Q: The target is the RNA-binding protein KhpA from Bacillota, possibly just one domain of it: MEKLLIAMVEDLVDDKSAIRVTVDEPKEDGTVVYHLHVAPDDMGRVIGKQGRIAKAIRTIMRAGAVRYNQKVMVEID

The starting binder is a nanobody, numbered sequentially rather than by an antibody scheme: EVQLVESGGGQVETGGSLRLSCQASGSTSSIIFTAWFRQRPGKEREFVATIVISSGVTTYGSSVKGRFTISRDNAKSTVYLQMNSLKPEDTAVYYCYALTRSDDSWGQGTQVTVSS

This is the structural model for those sequences.
């Protein structure tokens, strides 16, 4: 799942070298949180107008994670 | 702006195969990823498969476990969904979806019917 998130974001940002993904320890309910960090100037591109791009990214990540019996959240910070 | 047109739907027997096509037109170089979704009768639209256009990275929904393959032909601006070992549960309208750098786009859908 981490590779998929990076692959989607690499085409959205100007500064690919600033992309960082960290993965938290699973929460008590089994949810895994992925933290996506991008350069400040790229934040708007990843969020998109009215959050549409971030919503699309989250939808794909959550749906793909079901294949691995994982509940996933993506935090963009 | 991107327009998407699905094709390749139809009726097929259980165990059969179909290949869906999604042809993009317009600003196709701006597409980040293309995905297939489906809507089964009485159900919400669900994820089937996605491909990141530049890298070829793919992911699949759990319900299509090893039976479907997404692929791309960037020269034709076309993404394919090869559907094998089809089951009656695969009966749905299949929608192509594209995310670009600025917005998203949906196709009109193509019907797939799998008979027992």
């Amino acid at each position: 799942m981490e590779k998929l998130l990076i692959a989607m974001v690499e085409d959205l940002v100007d500064d690919k070298s600033a992309i960082r993904v960290t993965v938290d320890e699973p929460k008590e309910d089994g949810t895994v949180v992925y933290h996506l960090h991008v350069a400040p100037d790229d934040m708007g591109r990843v969020i998109g107008k009215q959050g549409r791009i971030a919503k699309a990214i989250r939808t794909i990540m959550r749906a793909g994670a079901v294949r691995y019996n994982q509940k996933v959240m993506v935090e963009i910070d | 702006e991107v327009q998407l047109v699905e094709s390749g739907g139809g009726q097929v027997e259980t165990g059969g195969s179909l290949r869906l096509s999604c042809q993009a037109s317009g600003s196709t170089s701006s597409i980040i990823f293309t995905a297939w979704f489906r809507q089964r009768p009485g159900k919400e639209r669900e994820f089937v498969a996605t491909i990141v256009i530049s890298s070829g990275v793919t992911t699949y929904g759990s319900s299509v476990k090893g039976r479907f393959t997404i692929s791309r032909d960037n020269a034709k601006s076309t993404v394919y969904l090869q559907m094998n070992s089809l089951k009656p549960e695969d009966t749905a309208v299949y929608y192509c979806y594209a995310l670009t750098r600025s917005d998203d786009s949906w196709g009109q859908g193509t019907q797939v019917t799998v008979s027992s």

How does it sit?

A: It lies across a helical, largely hydrophobic surface. In CDR1, I32 touches target M8, D11 and L12, and F33 touches M8 and I60. CDR2 covers target L4 and A7, its S54 hydrogen-bonding to D11. Framework F37 and F47 rest against target T59, I60 and A63. In CDR3, L99 meets target I53 and A56, while R101 hydrogen-bonds to the backbone of D11 and L12. All structures here, and every gain, loss or neutral effect, are computed rather than measured.

Q: What does the binder mutation D103G do?

A: It is predicted to boost binding. Neither side chain at this CDR3 position keeps a steady target contact. Binder R101 loses its hydrogen bond to target L12 but also leaves the similarly charged R45, so glycine may let the loop settle with less repulsion. This becomes the baseline.

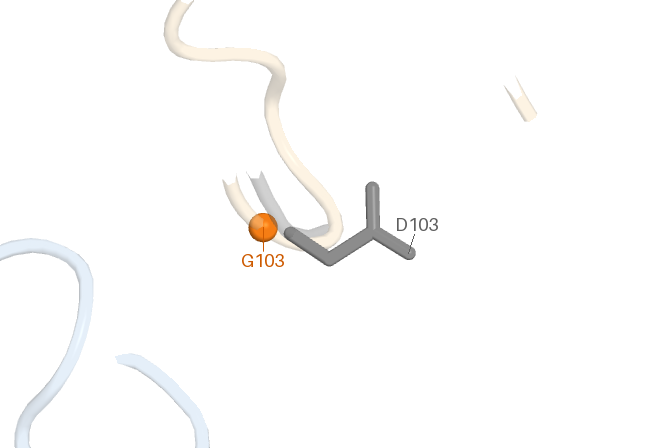
Binder D103G, with no target residue near enough to draw; close-ups show old side chains gray, new ones orange and target residues blue. Dashes in these pictures mark polar contacts in a single prediction; the description keeps to bonds found in a majority of the models.

Q: And T59D, in CDR2?

A: Predicted binding diminishes. Aspartate keeps threonine's contact with target L4 and adds a salt bridge to R67, but binder T50 loses target I60, and binder K65 comes near the positive R67. The bridge probably cannot repay placing a charge beside hydrophobic surface. The baseline stays.

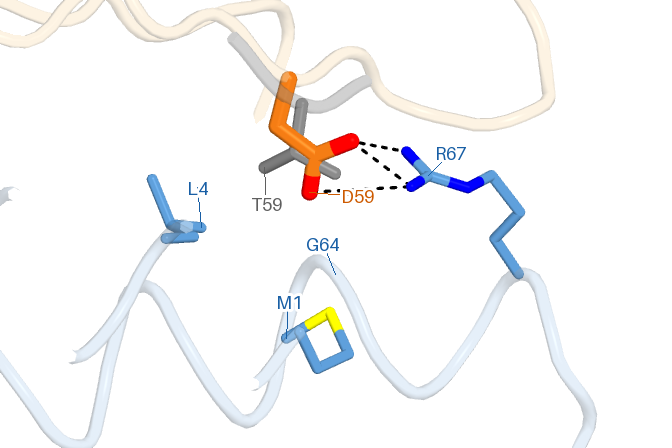
Binder T59D with target M1, L4, G64 and R67.

Q: What about F33R?

A: That is predicted to diminish binding sharply, and it is dropped. The phenylalanine lies against target M8, A56 and I60, whereas the arginine variant has no reliable placement. This nonpolar patch likely offers nothing to offset burying a charge.

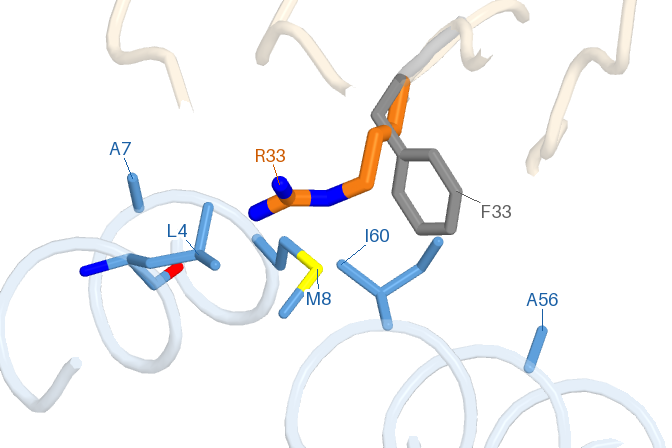
Binder F33R, laid onto the earlier pose, with target L4, A7, M8, A56 and I60.

Q: The next step pairs S55G with L99F.

A: Together they greatly diminish predicted binding and are discarded. Binder S55 only grazes target A7, while L99 sits against I53 and A56. The variant cannot be positioned with confidence. The ring may crowd the interface, or glycine may loosen CDR2; this step cannot separate them.

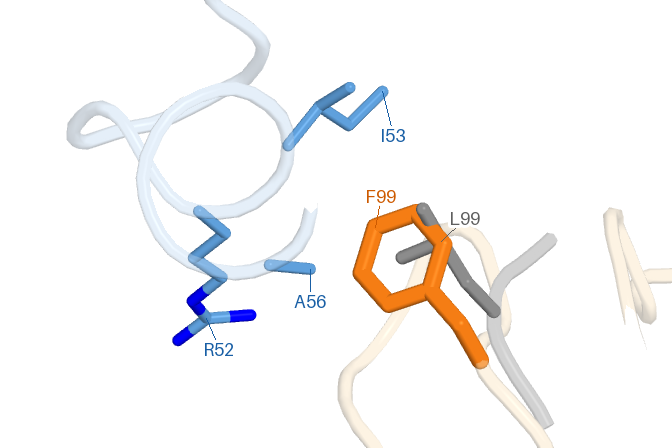
Binder L99F with target R52, I53 and A56.

Q: How about T34V with L99V?

A: The pair is predicted to boost binding and becomes the baseline. Position 34 has no lasting target contact either way. V99 keeps target I53 and trades A56 for L12. Binder F33 gains target I57, V52 gains M8 and Y97 gains A56, though I32 loses M8. The smaller valine may let its neighbours move closer, but neither mutation can be credited alone.

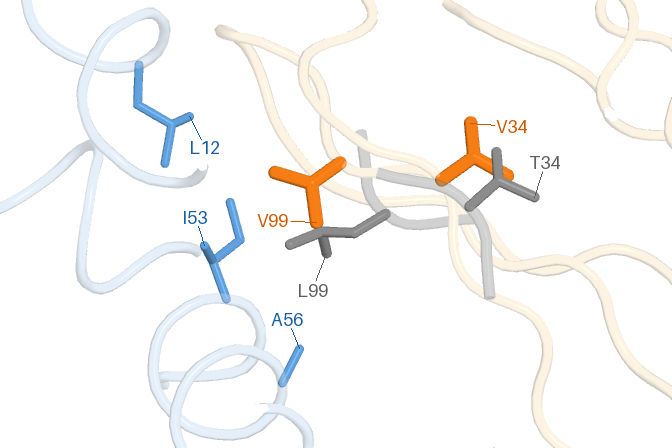
Binder L99V and T34V with target L12, I53 and A56.

Q: And T50Q?

A: A boost in binding is predicted, so it carries forward. Both residues touch target I60, and the differences lie nearby. Binder F47 gains target T59, while the binder's own T59 moves onto target I60 and A63; it and binder V57 leave L4. The longer glutamine may seat CDR2 and the framework better on that helix.

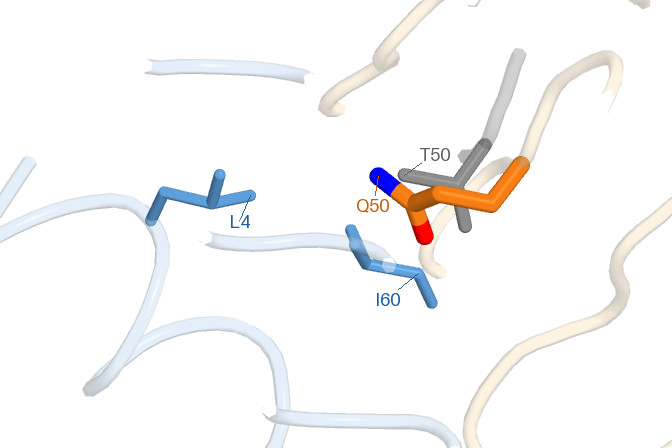
Binder T50Q with target L4 and I60.

Q: What happens with F33Q?

A: Binding is expected to diminish steeply, so phenylalanine stays. Its ring covers target M8, I57 and I60, and with glutamine no dependable binding arrangement emerges. Since neutral glutamine fares as poorly as arginine, losing the hydrophobic ring is the likely common cause.

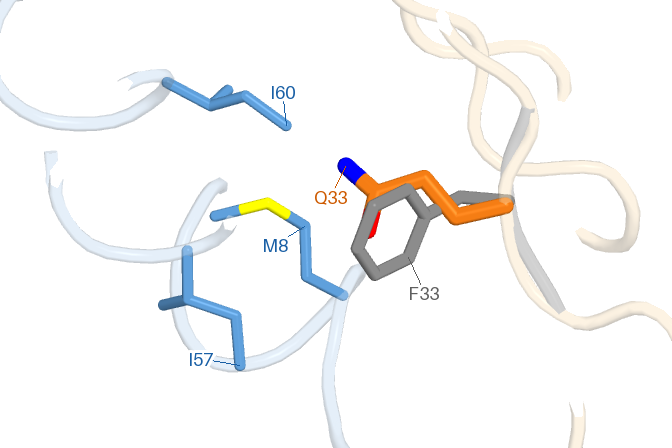
Binder F33Q, laid onto the earlier pose, with target M8, I57 and I60.

Q: And D104E, in CDR3?

A: Predicted binding is about unchanged, and the baseline keeps aspartate. Glutamate gives up contact with target I53 but preserves the salt bridge to R52, suggesting that charge matters more here than length.

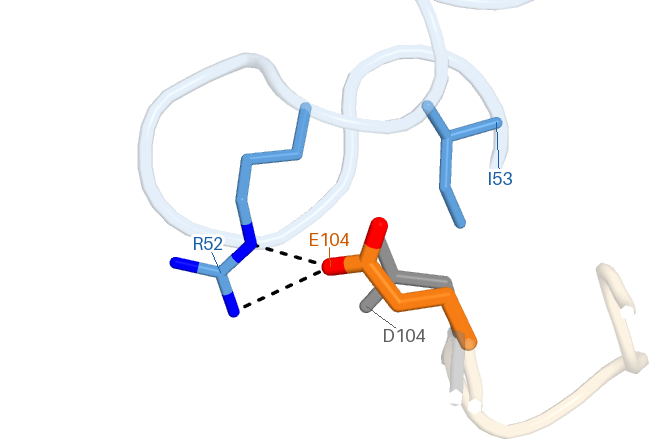
Binder D104E with target R52 and I53.

Q: What about I32L?

A: It is predicted to diminish binding greatly and is set aside. Leucine touches target D11 and L12 just as isoleucine does, but binder F33 loses target I57 and V57 loses A7. These small differences hardly explain so large an effect. Branching next to the backbone, which leucine lacks, may help shape CDR1.

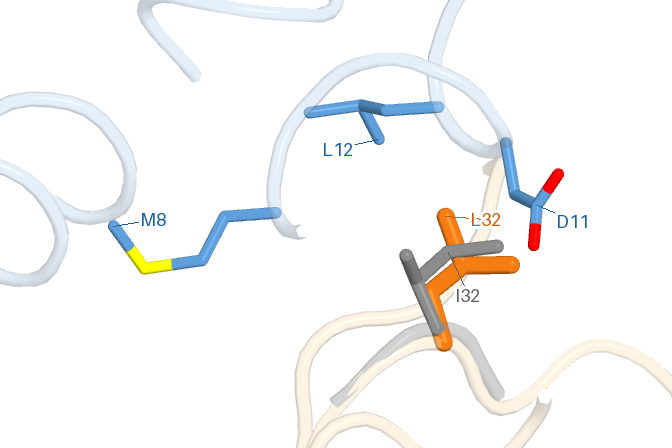
Binder I32L with target M8, D11 and L12.

Q: How does binder T59I fare?

A: It diminishes predicted binding, so threonine remains. Isoleucine trades target I60 and A63 for M1, L4 and G64. Binder Q50 gains target M8, but F33 loses I57 and F47 loses target T59. Reaching new hydrophobic surface seems to disturb the existing fit.

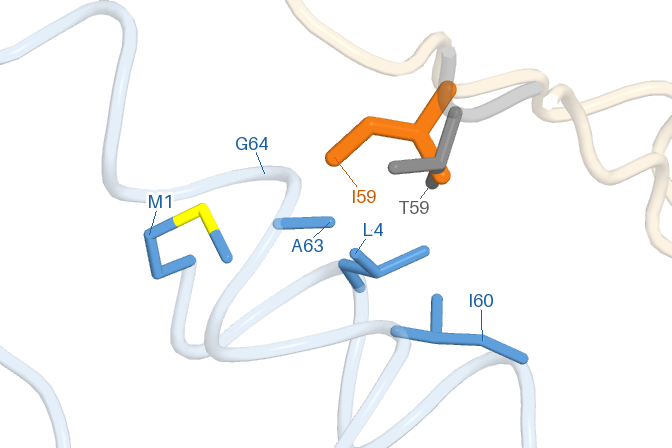
Binder T59I with target M1, L4, I60, A63 and G64.

Q: And V99W?

A: Expected binding diminishes drastically, and valine is retained. It fits against target L12 and I53, while the tryptophan variant finds no convincing placement. Together with the earlier pair containing L99F, this suggests too little room for an aromatic ring.

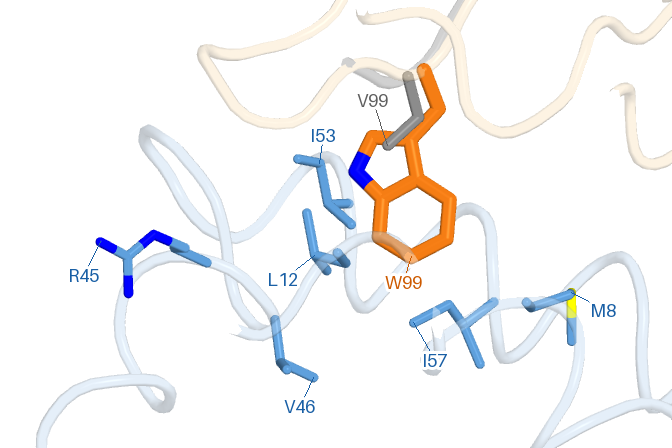
Binder V99W with target M8, L12, R45, V46, I53 and I57.

Q: Suppose Q50T comes with R101D.

A: The combination is predicted to diminish binding heavily and is not kept. In the baseline, binder R101 hydrogen-bonds to the backbone of target D11 and V13 and forms a salt bridge with D14. Aspartate removes the repulsion with target R45 but makes only a backbone hydrogen bond to it. T50 still touches target I60, yet the neighbouring contacts gained with Q50 vanish. Both mutations may contribute.

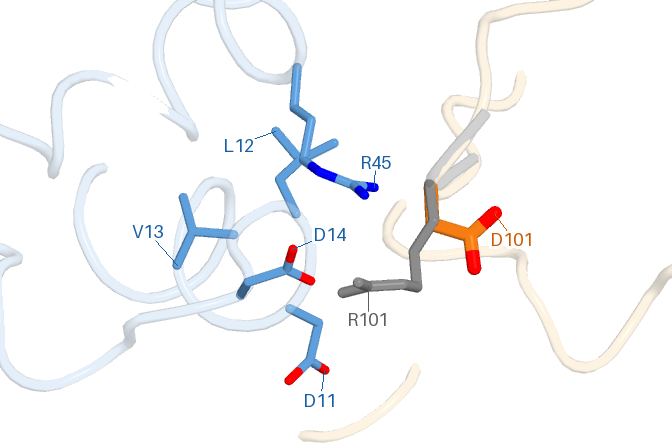
Binder R101D with target D11, L12, V13, D14 and R45.

Q: What does D104P do?

A: It strongly diminishes predicted binding, leaving the baseline in place. Proline still touches target R52 but loses the salt bridge and I53. Packing shifts elsewhere too, with binder F33 moving from target I57 to A56 and V52 leaving M8. Both the missing charge and proline's rigid backbone could matter.

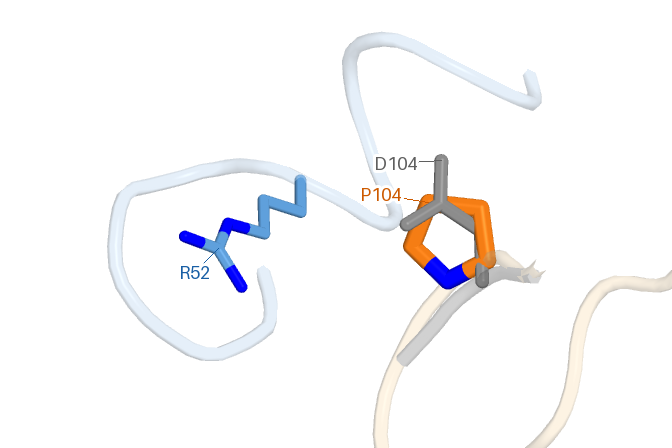
Binder D104P with target R52, the old binder laid onto the new pose.

Q: What about binder T59D on the present baseline?

A: Here it is predicted to diminish binding severely and is again dropped. Aspartate exchanges target I60 and A63 for L4, without the earlier R67 salt bridge, and binder F47 loses target T59. It seems to undo the packing that came with Q50, which may explain the greater cost.

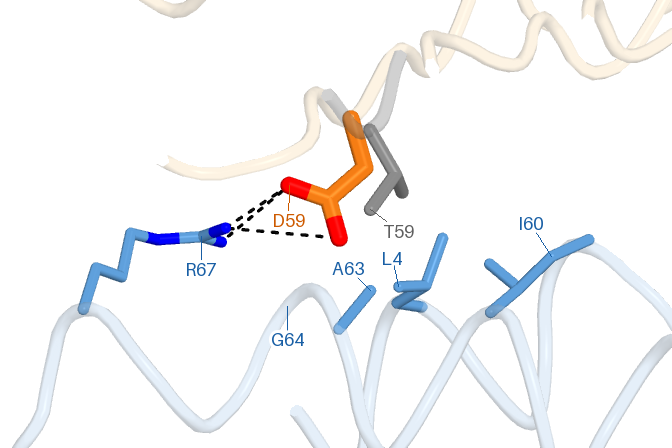
Binder T59D with target L4, I60, A63, G64 and R67.

Q: And I32V?

A: This boosts predicted binding and joins the baseline. Valine touches the same target residues, D11 and L12, so the contacts do not explain the gain. Unlike leucine, it keeps isoleucine's branching next to the backbone, and being smaller it may fit more easily.

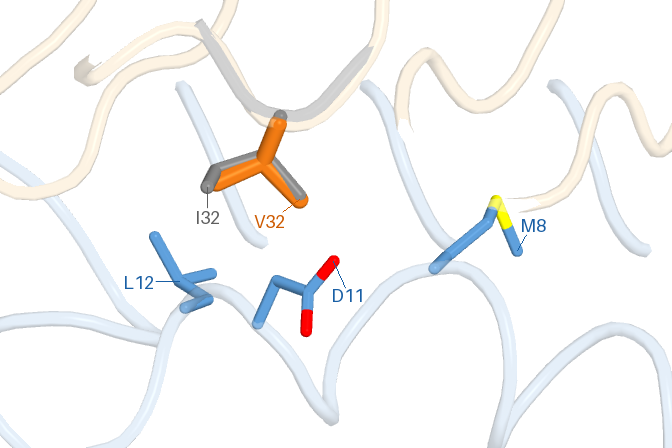
Binder I32V with target M8, D11 and L12.

Q: How about binder T59F?

A: The prediction is diminished binding, so threonine stays. The ring keeps target I60 and adds M1, L4, A63 and G64, but binder F47 loses target T59, as it does with isoleucine. Broader contact at one position apparently does not make up for unsettling a neighbour.

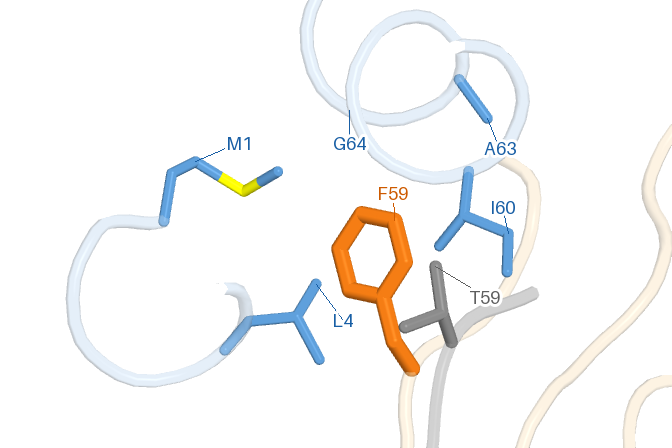
Binder T59F with target M1, L4, I60, A63 and G64.

Q: And Y97V with D104M?

A: These are predicted to diminish binding and are not adopted. V97 loses the tyrosine's contact with target A56. M104 still touches target R52 and I53 but cannot form the salt bridge, and binder V99 loses target L12. Either mutation could be responsible.

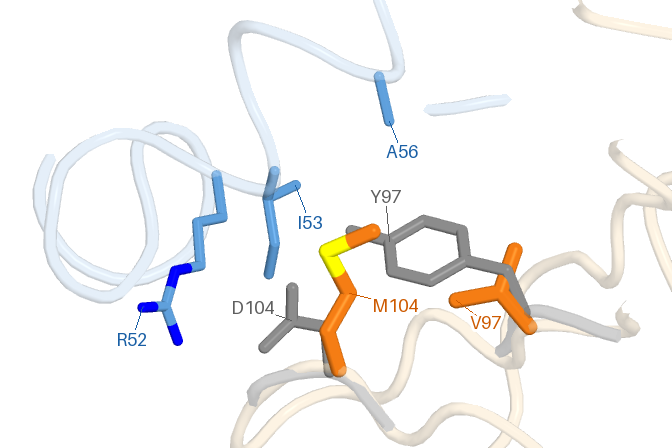
Binder D104M and Y97V with target R52, I53 and A56.

Q: Which design comes out best?

A: The one carrying I32V, T34V, T50Q, L99V and D103G, with a confidently modelled interface and far better predicted binding than the start: EVQLVESGGGQVETGGSLRLSCQASGSTSSIVFVAWFRQRPGKEREFVAQIVISSGVTTYGSSVKGRFTISRDNAKSTVYLQMNSLKPEDTAVYYCYAVTRSGDSWGQGTQVTVSS

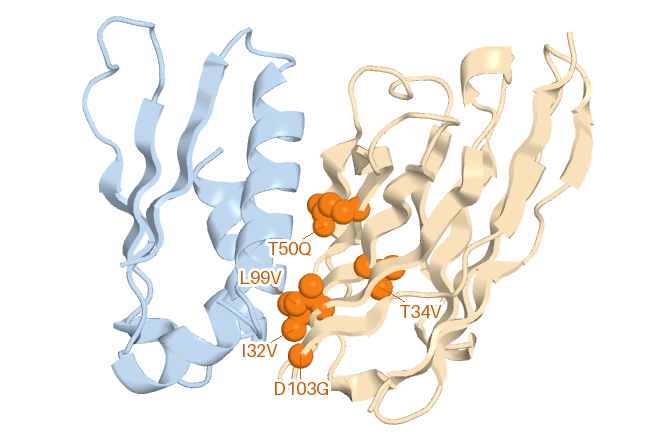
The whole final complex, target pale blue and binder pale orange, with side chains that differ from the start as orange spheres.

Q: So what does this target want from a binder?

A: The predictions favor closely fitted hydrophobic packing with a polar rim. At the centre, binder F33 covers target M8, I57 and I60, with F47 on target T59, I60 and A63. Compact valines suit binder position 32, against target D11 and L12, and apparently 99, against L12 and I53. Binder Q50 and the small T59 work well beside target I60, and glycine suits binder position 103.

At the rim, an acid at binder 104 pairs with target R52, and binder S54 hydrogen-bonds to D11. Binder Y97 and R101 look worth keeping, though each is changed only in a pair.

The predictions argue against polar or charged residues at binder 33, leucine at 32, large rings at 99, proline at 104, and acidic or bulkier side chains at 59.